Scientist: The target is the ribonuclease P protein component, with this sequence: MCVKVKNYLYQSNYSTKVPAKFNKQERLCSKKQIDLLFQKGSSTIAFPLKLIYMETELAYVKPCQAMFVVPKRSFKKAHDRNKLKRRMREAYRLNKNALYEALNLKNKKIILSFLFVGKKAEEYKEIETAIILQLKKIEVALKPVK

The starting minibinder is: VSLRELFRRFIRLLRRSGLLDELSDSERRRLADNFEDMYFIFEDIFDDEDDDGDDDEDEEEAEEEFLEFMFDMIIRRLRARA

In silico complex, binder last:
Amino acid sequence: MCVKVKNYLYQSNYSTKVPAKFNKQERLCSKKQIDLLFQKGSSTIAFPLKLIYMETELAYVKPCQAMFVVPKRSFKKAHDRNKLKRRMREAYRLNKNALYEALNLKNKKIILSFLFVGKKAEEYKEIETAIILQLKKIEVALKPVK
Amino acid sequence: VSLRELFRRFIRLLRRSGLLDELSDSERRRLADNFEDMYFIFEDIFDDEDDDGDDDEDEEEAEEEFLEFMFDMIIRRLRARA
């Protein structure tokens, strides 16, 4: 049990781009970051999503690392969870560039955890609206004018 | 088990180990407020990618792994103060 965790920690240092899921290596690297996320992170809600985020030191070039979480207790079928995660991921992919630009200007890197808090599968438009609002809130919080 | 019951078990474990008394009231409240969100994120990150959530044995194991993670987190926080 512990050996599997140790091996995954070593591999996470080499993890660069793959699908948004990042598999087991990404999971293991996130243990310390989960702790910090809830100890020092900020949160904002735009139904049906709760975003929890914090500044961190990332090992790769891009300024953000994002997680997309749909609770098993809320959606028992994996197909339904994966569909929601795909919608969240797609909305993020299409709308992240302004935030990345702002983070790069400030030389900041952040972790984002988008948690689905709705009780039913929402349509893509509702999910995208929430993503856009949440990303904009972070962007505004990062920059004073200039 | 329900997340409420899982939390009660976690608190009992902290109390029996003496760690509960080392947390401030604000730390305890933060722990209680965030417990469910932490479980949901932990479940997503540290569960198998095949996501076969139908296996009750895997659910119990995941709950135990989560409690170990939470216990380790508390110890790390307490060491950081020292």

Colleague: All the structures and binding effects we discuss are computed predictions, not measurements.

Scientist: What happens with the binder edits Ile41Leu, in helix 2, and Asp51Ala, in a loop?

Colleague: Predicted affinity falls. Ile41 rests against target Ile34, Phe38 and Met67, while Asp51 forms salt bridges with target Lys72 and Arg81. Leucine reshapes the hydrophobic side chain and alanine removes a charge, but the variant has no reliable pose to show which matters. The start remains the incumbent.

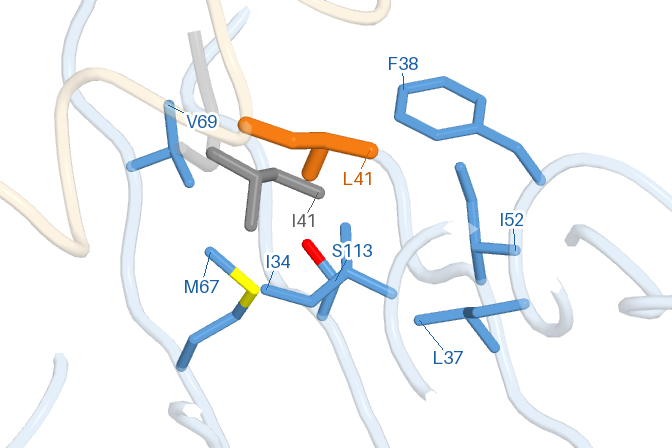
Ile41Leu is shown with the old side chain gray, the new one orange, and target residues including Ile34, Phe38 and Met67 blue. Here and below, any dashes link polar atoms that lie close in one sampled model; some don't hold up in repeat predictions, and the text doesn't count them.

Scientist: What about Met70Phe, in helix 3?

Colleague: That is expected to hurt. Met70 has no steady target contact here, and the variant's placement is uncertain, so contacts don't explain the loss.

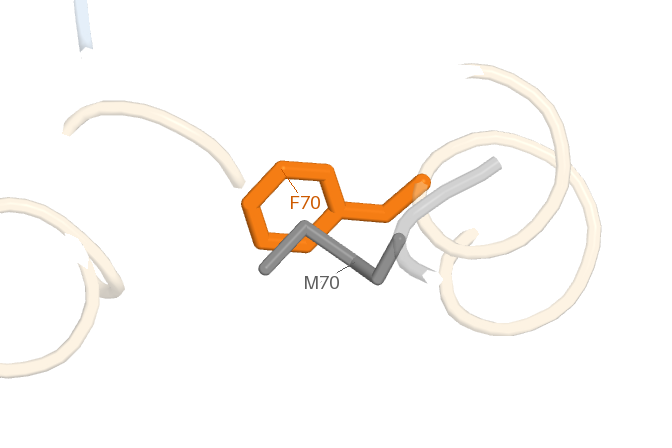
Met70Phe appears with no target residue near enough to draw.

Scientist: And Arg30His in helix 2 with Met73Ala in helix 3?

Colleague: This variant is predicted to bind more tightly and becomes the incumbent. Arg30 lies against target Gln39, whereas histidine meets target Phe38 and hydrogen-bonds to its backbone. Position 73 trades target Asp35 for Phe38, adding a backbone hydrogen bond to Gln39. Binder Met70 also reaches Phe38, and binder Asp47 pairs with target Lys85. Closer packing around Phe38 may explain the gain, though neither edit is isolated.

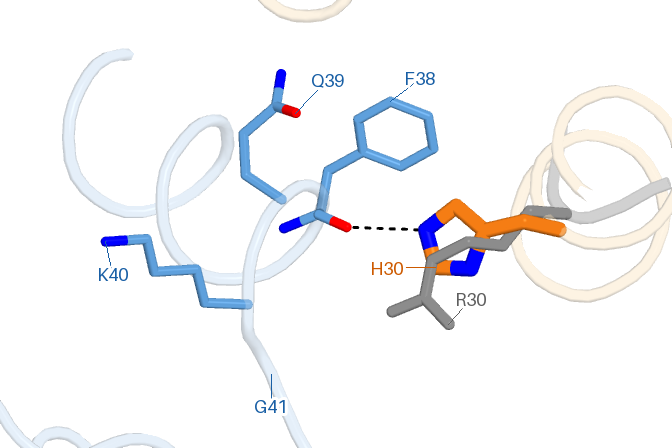
Arg30His is shown beside target Phe38 and Gln39.

Scientist: From there, how do Ile41Gln and Asp44Ser fare in helix 2?

Colleague: Predicted affinity falls sharply. In the incumbent, Ile41 touches target Ile34, and Asp44 sits against target Val69 while pairing with Lys85. No dependable pose emerges for the variant. Glutamine may be too polar for its surroundings, or serine too short to reach the lysine.

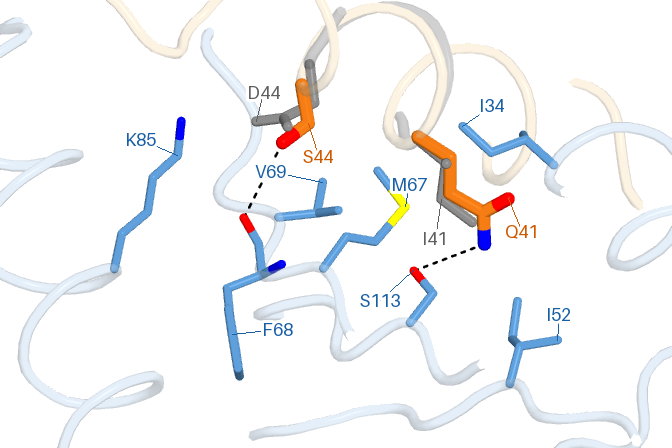
Ile41Gln and Asp44Ser appear among target residues including Ile34, Val69 and Lys85.

Scientist: Suppose we combine Asp52Trp in the loop with Arg76Lys in helix 3.

Colleague: That is computed to be strongly unfavorable. Asp52 only grazes target Lys76, Lys77 and Ala78, while binder Arg76 forms a salt bridge with target Asp35. Tryptophan replaces an acid with bulk near those lysines, and the other edit keeps the charge but shortens its reach. Without a trustworthy pose, either could be responsible.

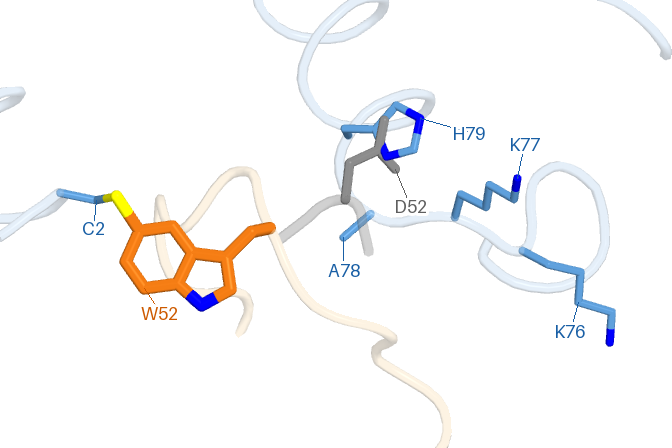
Asp52Trp is shown near target Lys76, Lys77, Ala78 and His79.

Scientist: What does Leu31Asp do in helix 2?

Colleague: It is expected to hurt badly. Leu31 lies against target Phe38, and the variant cannot be placed reliably. A short, charged side chain is probably a poor substitute for hydrocarbon against that ring.

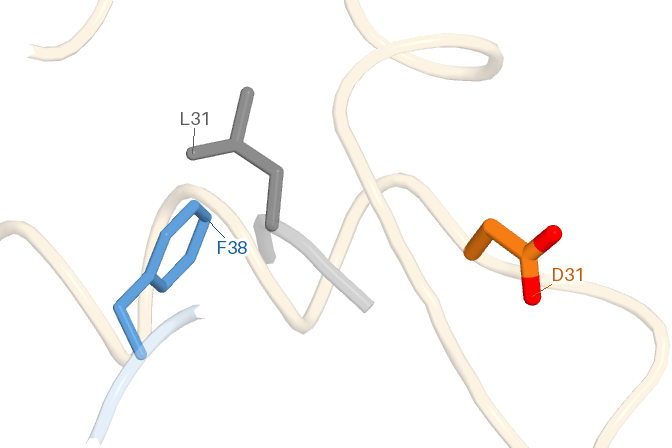
Leu31Asp is shown by target Phe38, with the variant laid onto the earlier design's pose.

Scientist: And Leu31His at the same position?

Colleague: It too is predicted to be very harmful, again with no settled pose. Histidine is usually neutral, so charge alone seems an insufficient explanation. Both results suggest that this position needs leucine's nonpolar character or shape against target Phe38.

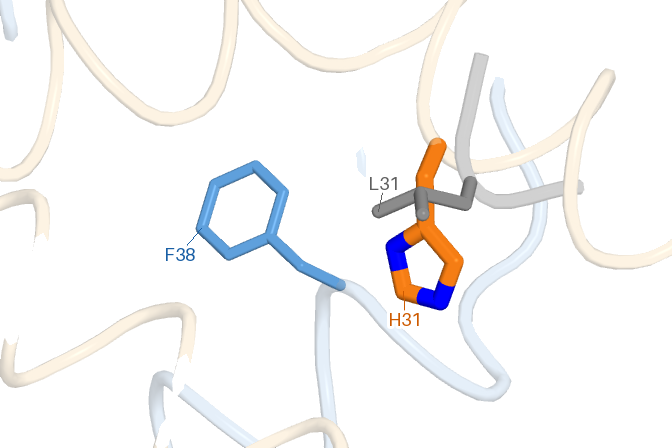
Leu31His appears next to target Phe38.

Scientist: How about Asp44Asn by itself?

Colleague: Predicted affinity rises, making this the incumbent. Asparagine keeps the contact with target Val69, exchanges the salt bridge to Lys85 for a hydrogen bond, and also bonds to the backbone of target Phe68. Its amide can donate hydrogen bonds, which aspartate cannot, and that may be the advantage. Elsewhere, binder Glu49 gains salt bridges to target Arg27 and Arg89 and settles against Lys85.

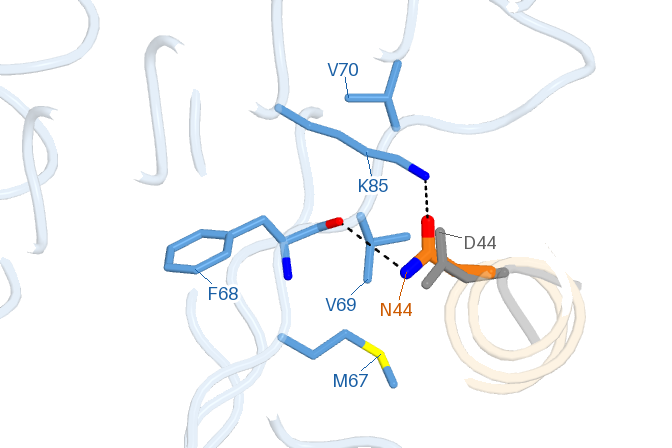
Asp44Asn is shown with target Phe68, Val69 and Lys85.

Scientist: What follows from Phe42Asn in helix 2 and Asp47Ser in the loop?

Colleague: The variant is predicted to bind far more weakly. Phe42 leans on target Lys31, and Asp47 pairs with target Arg81 and Lys85. The edits remove an aromatic surface and a complementary charge together. Either loss could matter, and the new arrangement is uncertain.

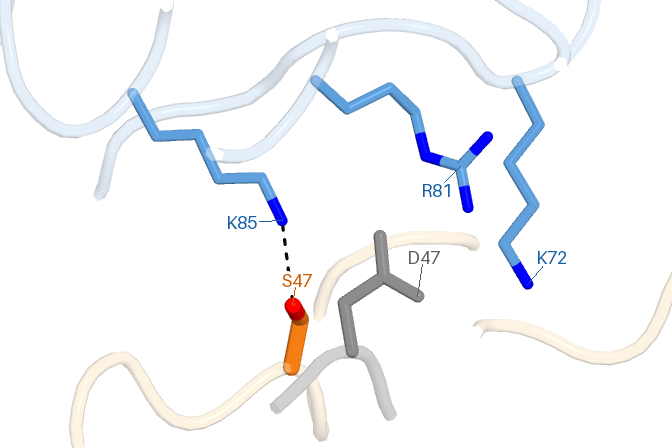
Asp47Ser appears near target Lys72, Arg81 and Lys85.

Scientist: And the loop edit Glu49Gln together with Met70Phe?

Colleague: They are computed to be highly unfavorable. Glutamine lacks the charge that Glu49 offers target Arg27 and Arg89, while phenylalanine puts a rigid ring where flexible Met70 meets target Phe38. No convincing pose results, so I can't apportion the damage.

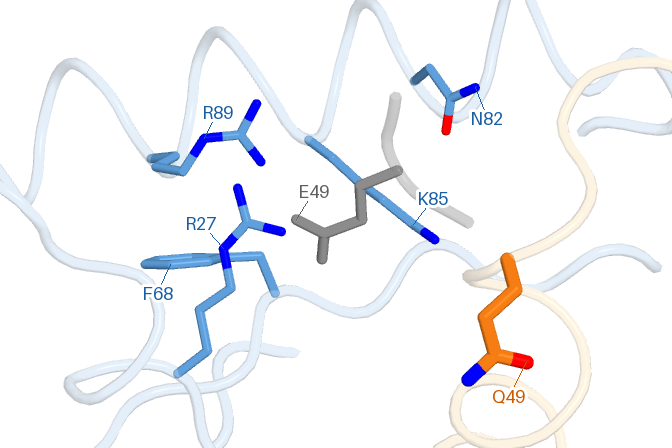
Glu49Gln is shown near target Arg27, Lys85 and Arg89, with the variant laid onto the earlier design's pose.

Scientist: What about Glu49Thr with Arg77Ile, in helix 3?

Colleague: That pair is expected to hurt. Threonine gives up the salt bridges to target Arg27 and Arg89 and merely brushes Asn82. Isoleucine touches target Phe38 and Gln39, but loses Arg77's hydrogen bonds to Gln39. Binder Asp51 and Asp52 also lose their bonds to target Asn82 and His79, respectively. The new packing apparently fails to repay the polar losses.

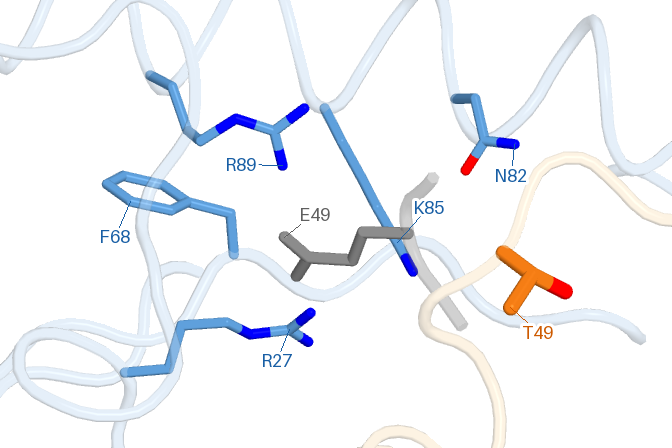
Glu49Thr appears with target Arg27, Asn82 and Arg89.

Scientist: How do Phe42Leu and Glu49Asp compare with the incumbent?

Colleague: Predicted affinity falls. Position 42 moves from target Lys31 to Ile34, which binder Met38 now touches too. Asp49 makes a backbone hydrogen bond to target Asn82 in place of the arginine salt bridges, and binder Asp51 and Asp52 lose the same bonds as before. Aspartate may lack the reach, though the lost ring could also contribute.

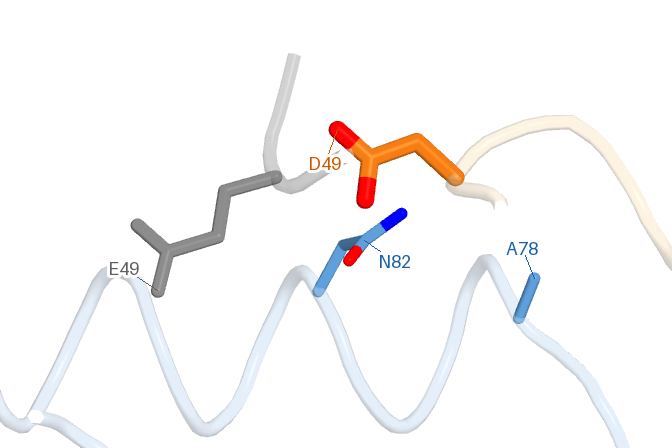
Glu49Asp is shown by target Ala78 and Asn82, with the old binder laid onto the new pose.

Scientist: What does Met70Phe do alone in this incumbent?

Colleague: It is predicted to be harmful. Phenylalanine touches target Phe38, as methionine does, but binder Ala73 loses that contact. Binder Arg77 loses its bond to the backbone of target Gln39, and Asp52 its bond to target His79. Every variant carrying this edit fares worse, suggesting that the ring fits poorly in this part of the binder.

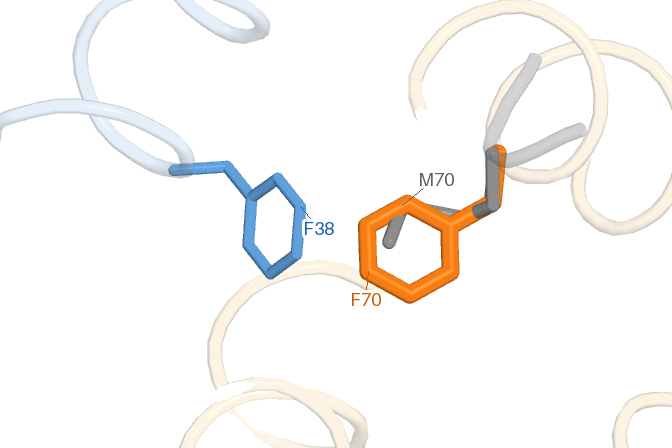
Met70Phe appears beside target Phe38.

Scientist: And Phe40Met in helix 2 with Glu57Gln in the loop?

Colleague: They are predicted to be harmless, with no clear gain, so the incumbent stays. Phe40 spans target Pro71, Arg73 and Leu115, while methionine retains only Pro71. Position 57 goes from no steady contact to skimming target Lys72. Position 40 seems to tolerate another hydrophobic side chain, at least in this pairing.

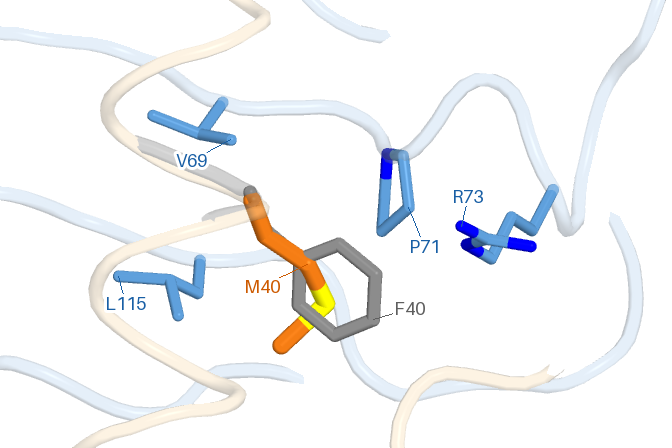
Phe40Met is shown with target Val69, Pro71, Arg73 and Leu115.

Scientist: What comes of His30Met plus the loop edit Asp55Trp?

Colleague: Predicted affinity falls steeply. Methionine still touches target Phe38 but lacks histidine's hydrogen bond to its backbone. Tryptophan lies against target Lys72, giving up Asp55's salt bridge to target Arg81. Binder Glu49, Asp51 and Asp52 also lose their links to target Arg27, Asn82 and His79, respectively. Nonpolar contact seems a poor exchange for these polar interactions, though the edits can't be separated.

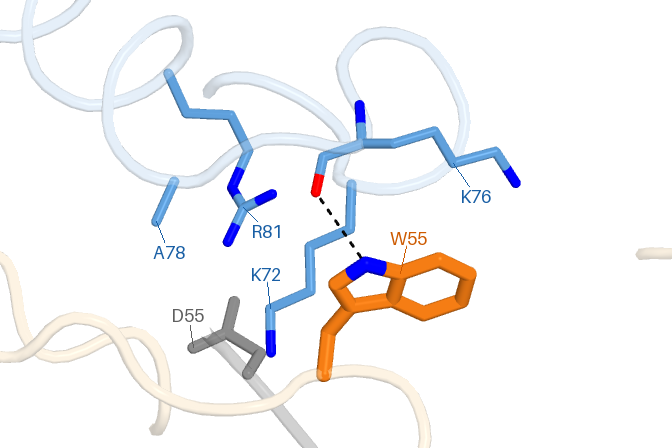
Asp55Trp appears near target Lys72, Lys76, Ala78 and Arg81.

Scientist: How about Glu22Gln, in an earlier loop, with Ile41Leu?

Colleague: This is computed to be favorable and becomes the incumbent. Position 22 has no steady target contact either way. Leucine keeps target Ile34 and Ser113 and exchanges Met67 for Ile52 and Val69, although binder Glu49, Asp51 and Asp52 again lose those links. Leucine may fit this hydrophobic patch better, but it also appears in the unfavorable variant with Asp51Ala, so the partner edit or the background evidently matters.

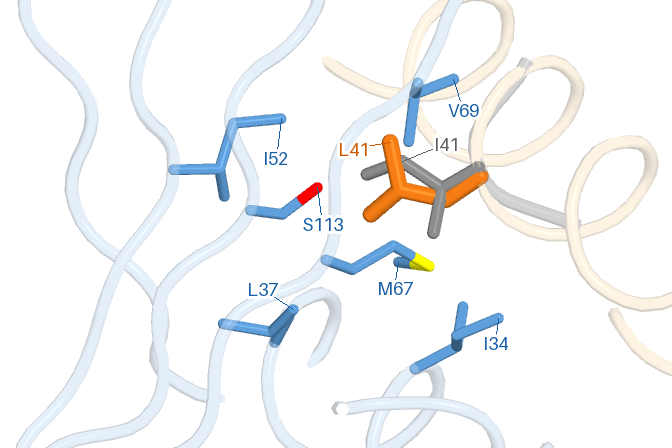
Ile41Leu is shown among target Ile34, Ile52, Met67, Val69 and Ser113.

Scientist: And Ile45Ala in helix 2 with Asp72Gly in helix 3?

Colleague: That variant is predicted to bind more weakly. Ile45 covers target Lys31 and Ile34, whereas alanine scarcely reaches Ile34, and binder Arg77 loses a hydrogen bond to target Gln39. Neither residue at binder position 72 steadily contacts the target, but glycine could loosen the helix and add to the cost of the lost packing.

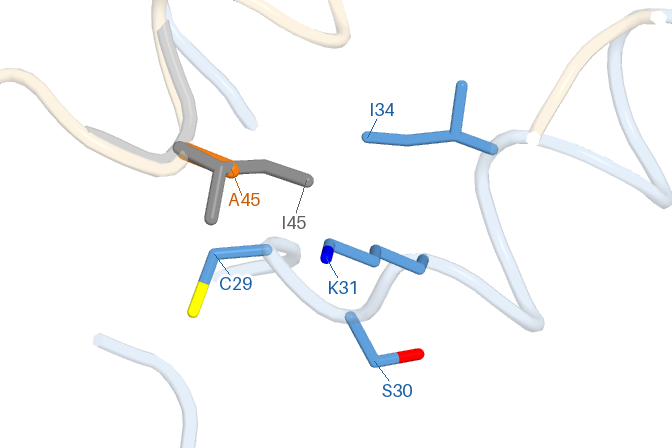
Ile45Ala appears beside target Ser30, Lys31 and Ile34.

Scientist: Which design comes out best overall?

Colleague: The one carrying Glu22Gln, Arg30His, Ile41Leu, Asp44Asn and Met73Ala. It is predicted to bind far more tightly than the start, with a confidently modelled interface. Its sequence is: VSLRELFRRFIRLLRRSGLLDQLSDSERRHLADNFEDMYFLFENIFDDEDDDGDDDEDEEEAEEEFLEFMFDAIIRRLRARA

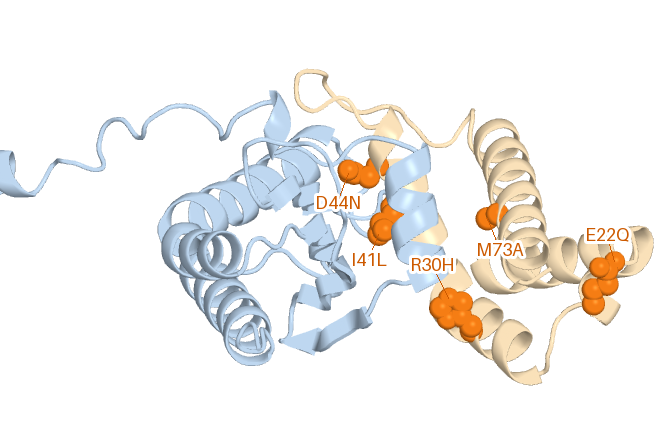
The final complex has the target pale blue, the binder pale orange, and side chains that differ from the start as orange spheres.

Scientist: So what does this target want from a binder?

Colleague: The predictions favor a hydrophobic center with well-placed hydrogen bonds. Binder Leu31, Met38, Met70, Ala73 and Ile74 gather around target Phe38, with His30 bonding to its backbone. Binder Leu41, Phe42, Ile45 and Phe69 cover the patch around target Lys31 and Ile34. At position 44, neutral asparagine is favored over aspartate, the only gain traced to a single edit.

Around that center, they favor complementary charges: binder Asp37 by target Lys50, Asp47 by target Arg81 and Lys85, Glu59 and Glu63 by target Arg73, and Arg76 by target Asp35. Binder Arg77 supplies hydrogen bonds to target Gln39. Glutamate looks preferable at binder position 49, although its replacements all come with other edits and its salt bridges are absent from the final model.

The clearest things to avoid are polar residues at 31 and phenylalanine at 70. Paired edits also argue, less firmly, against polar residues at 41 or 42, trimming Ile45, and replacing loop acids with tryptophan.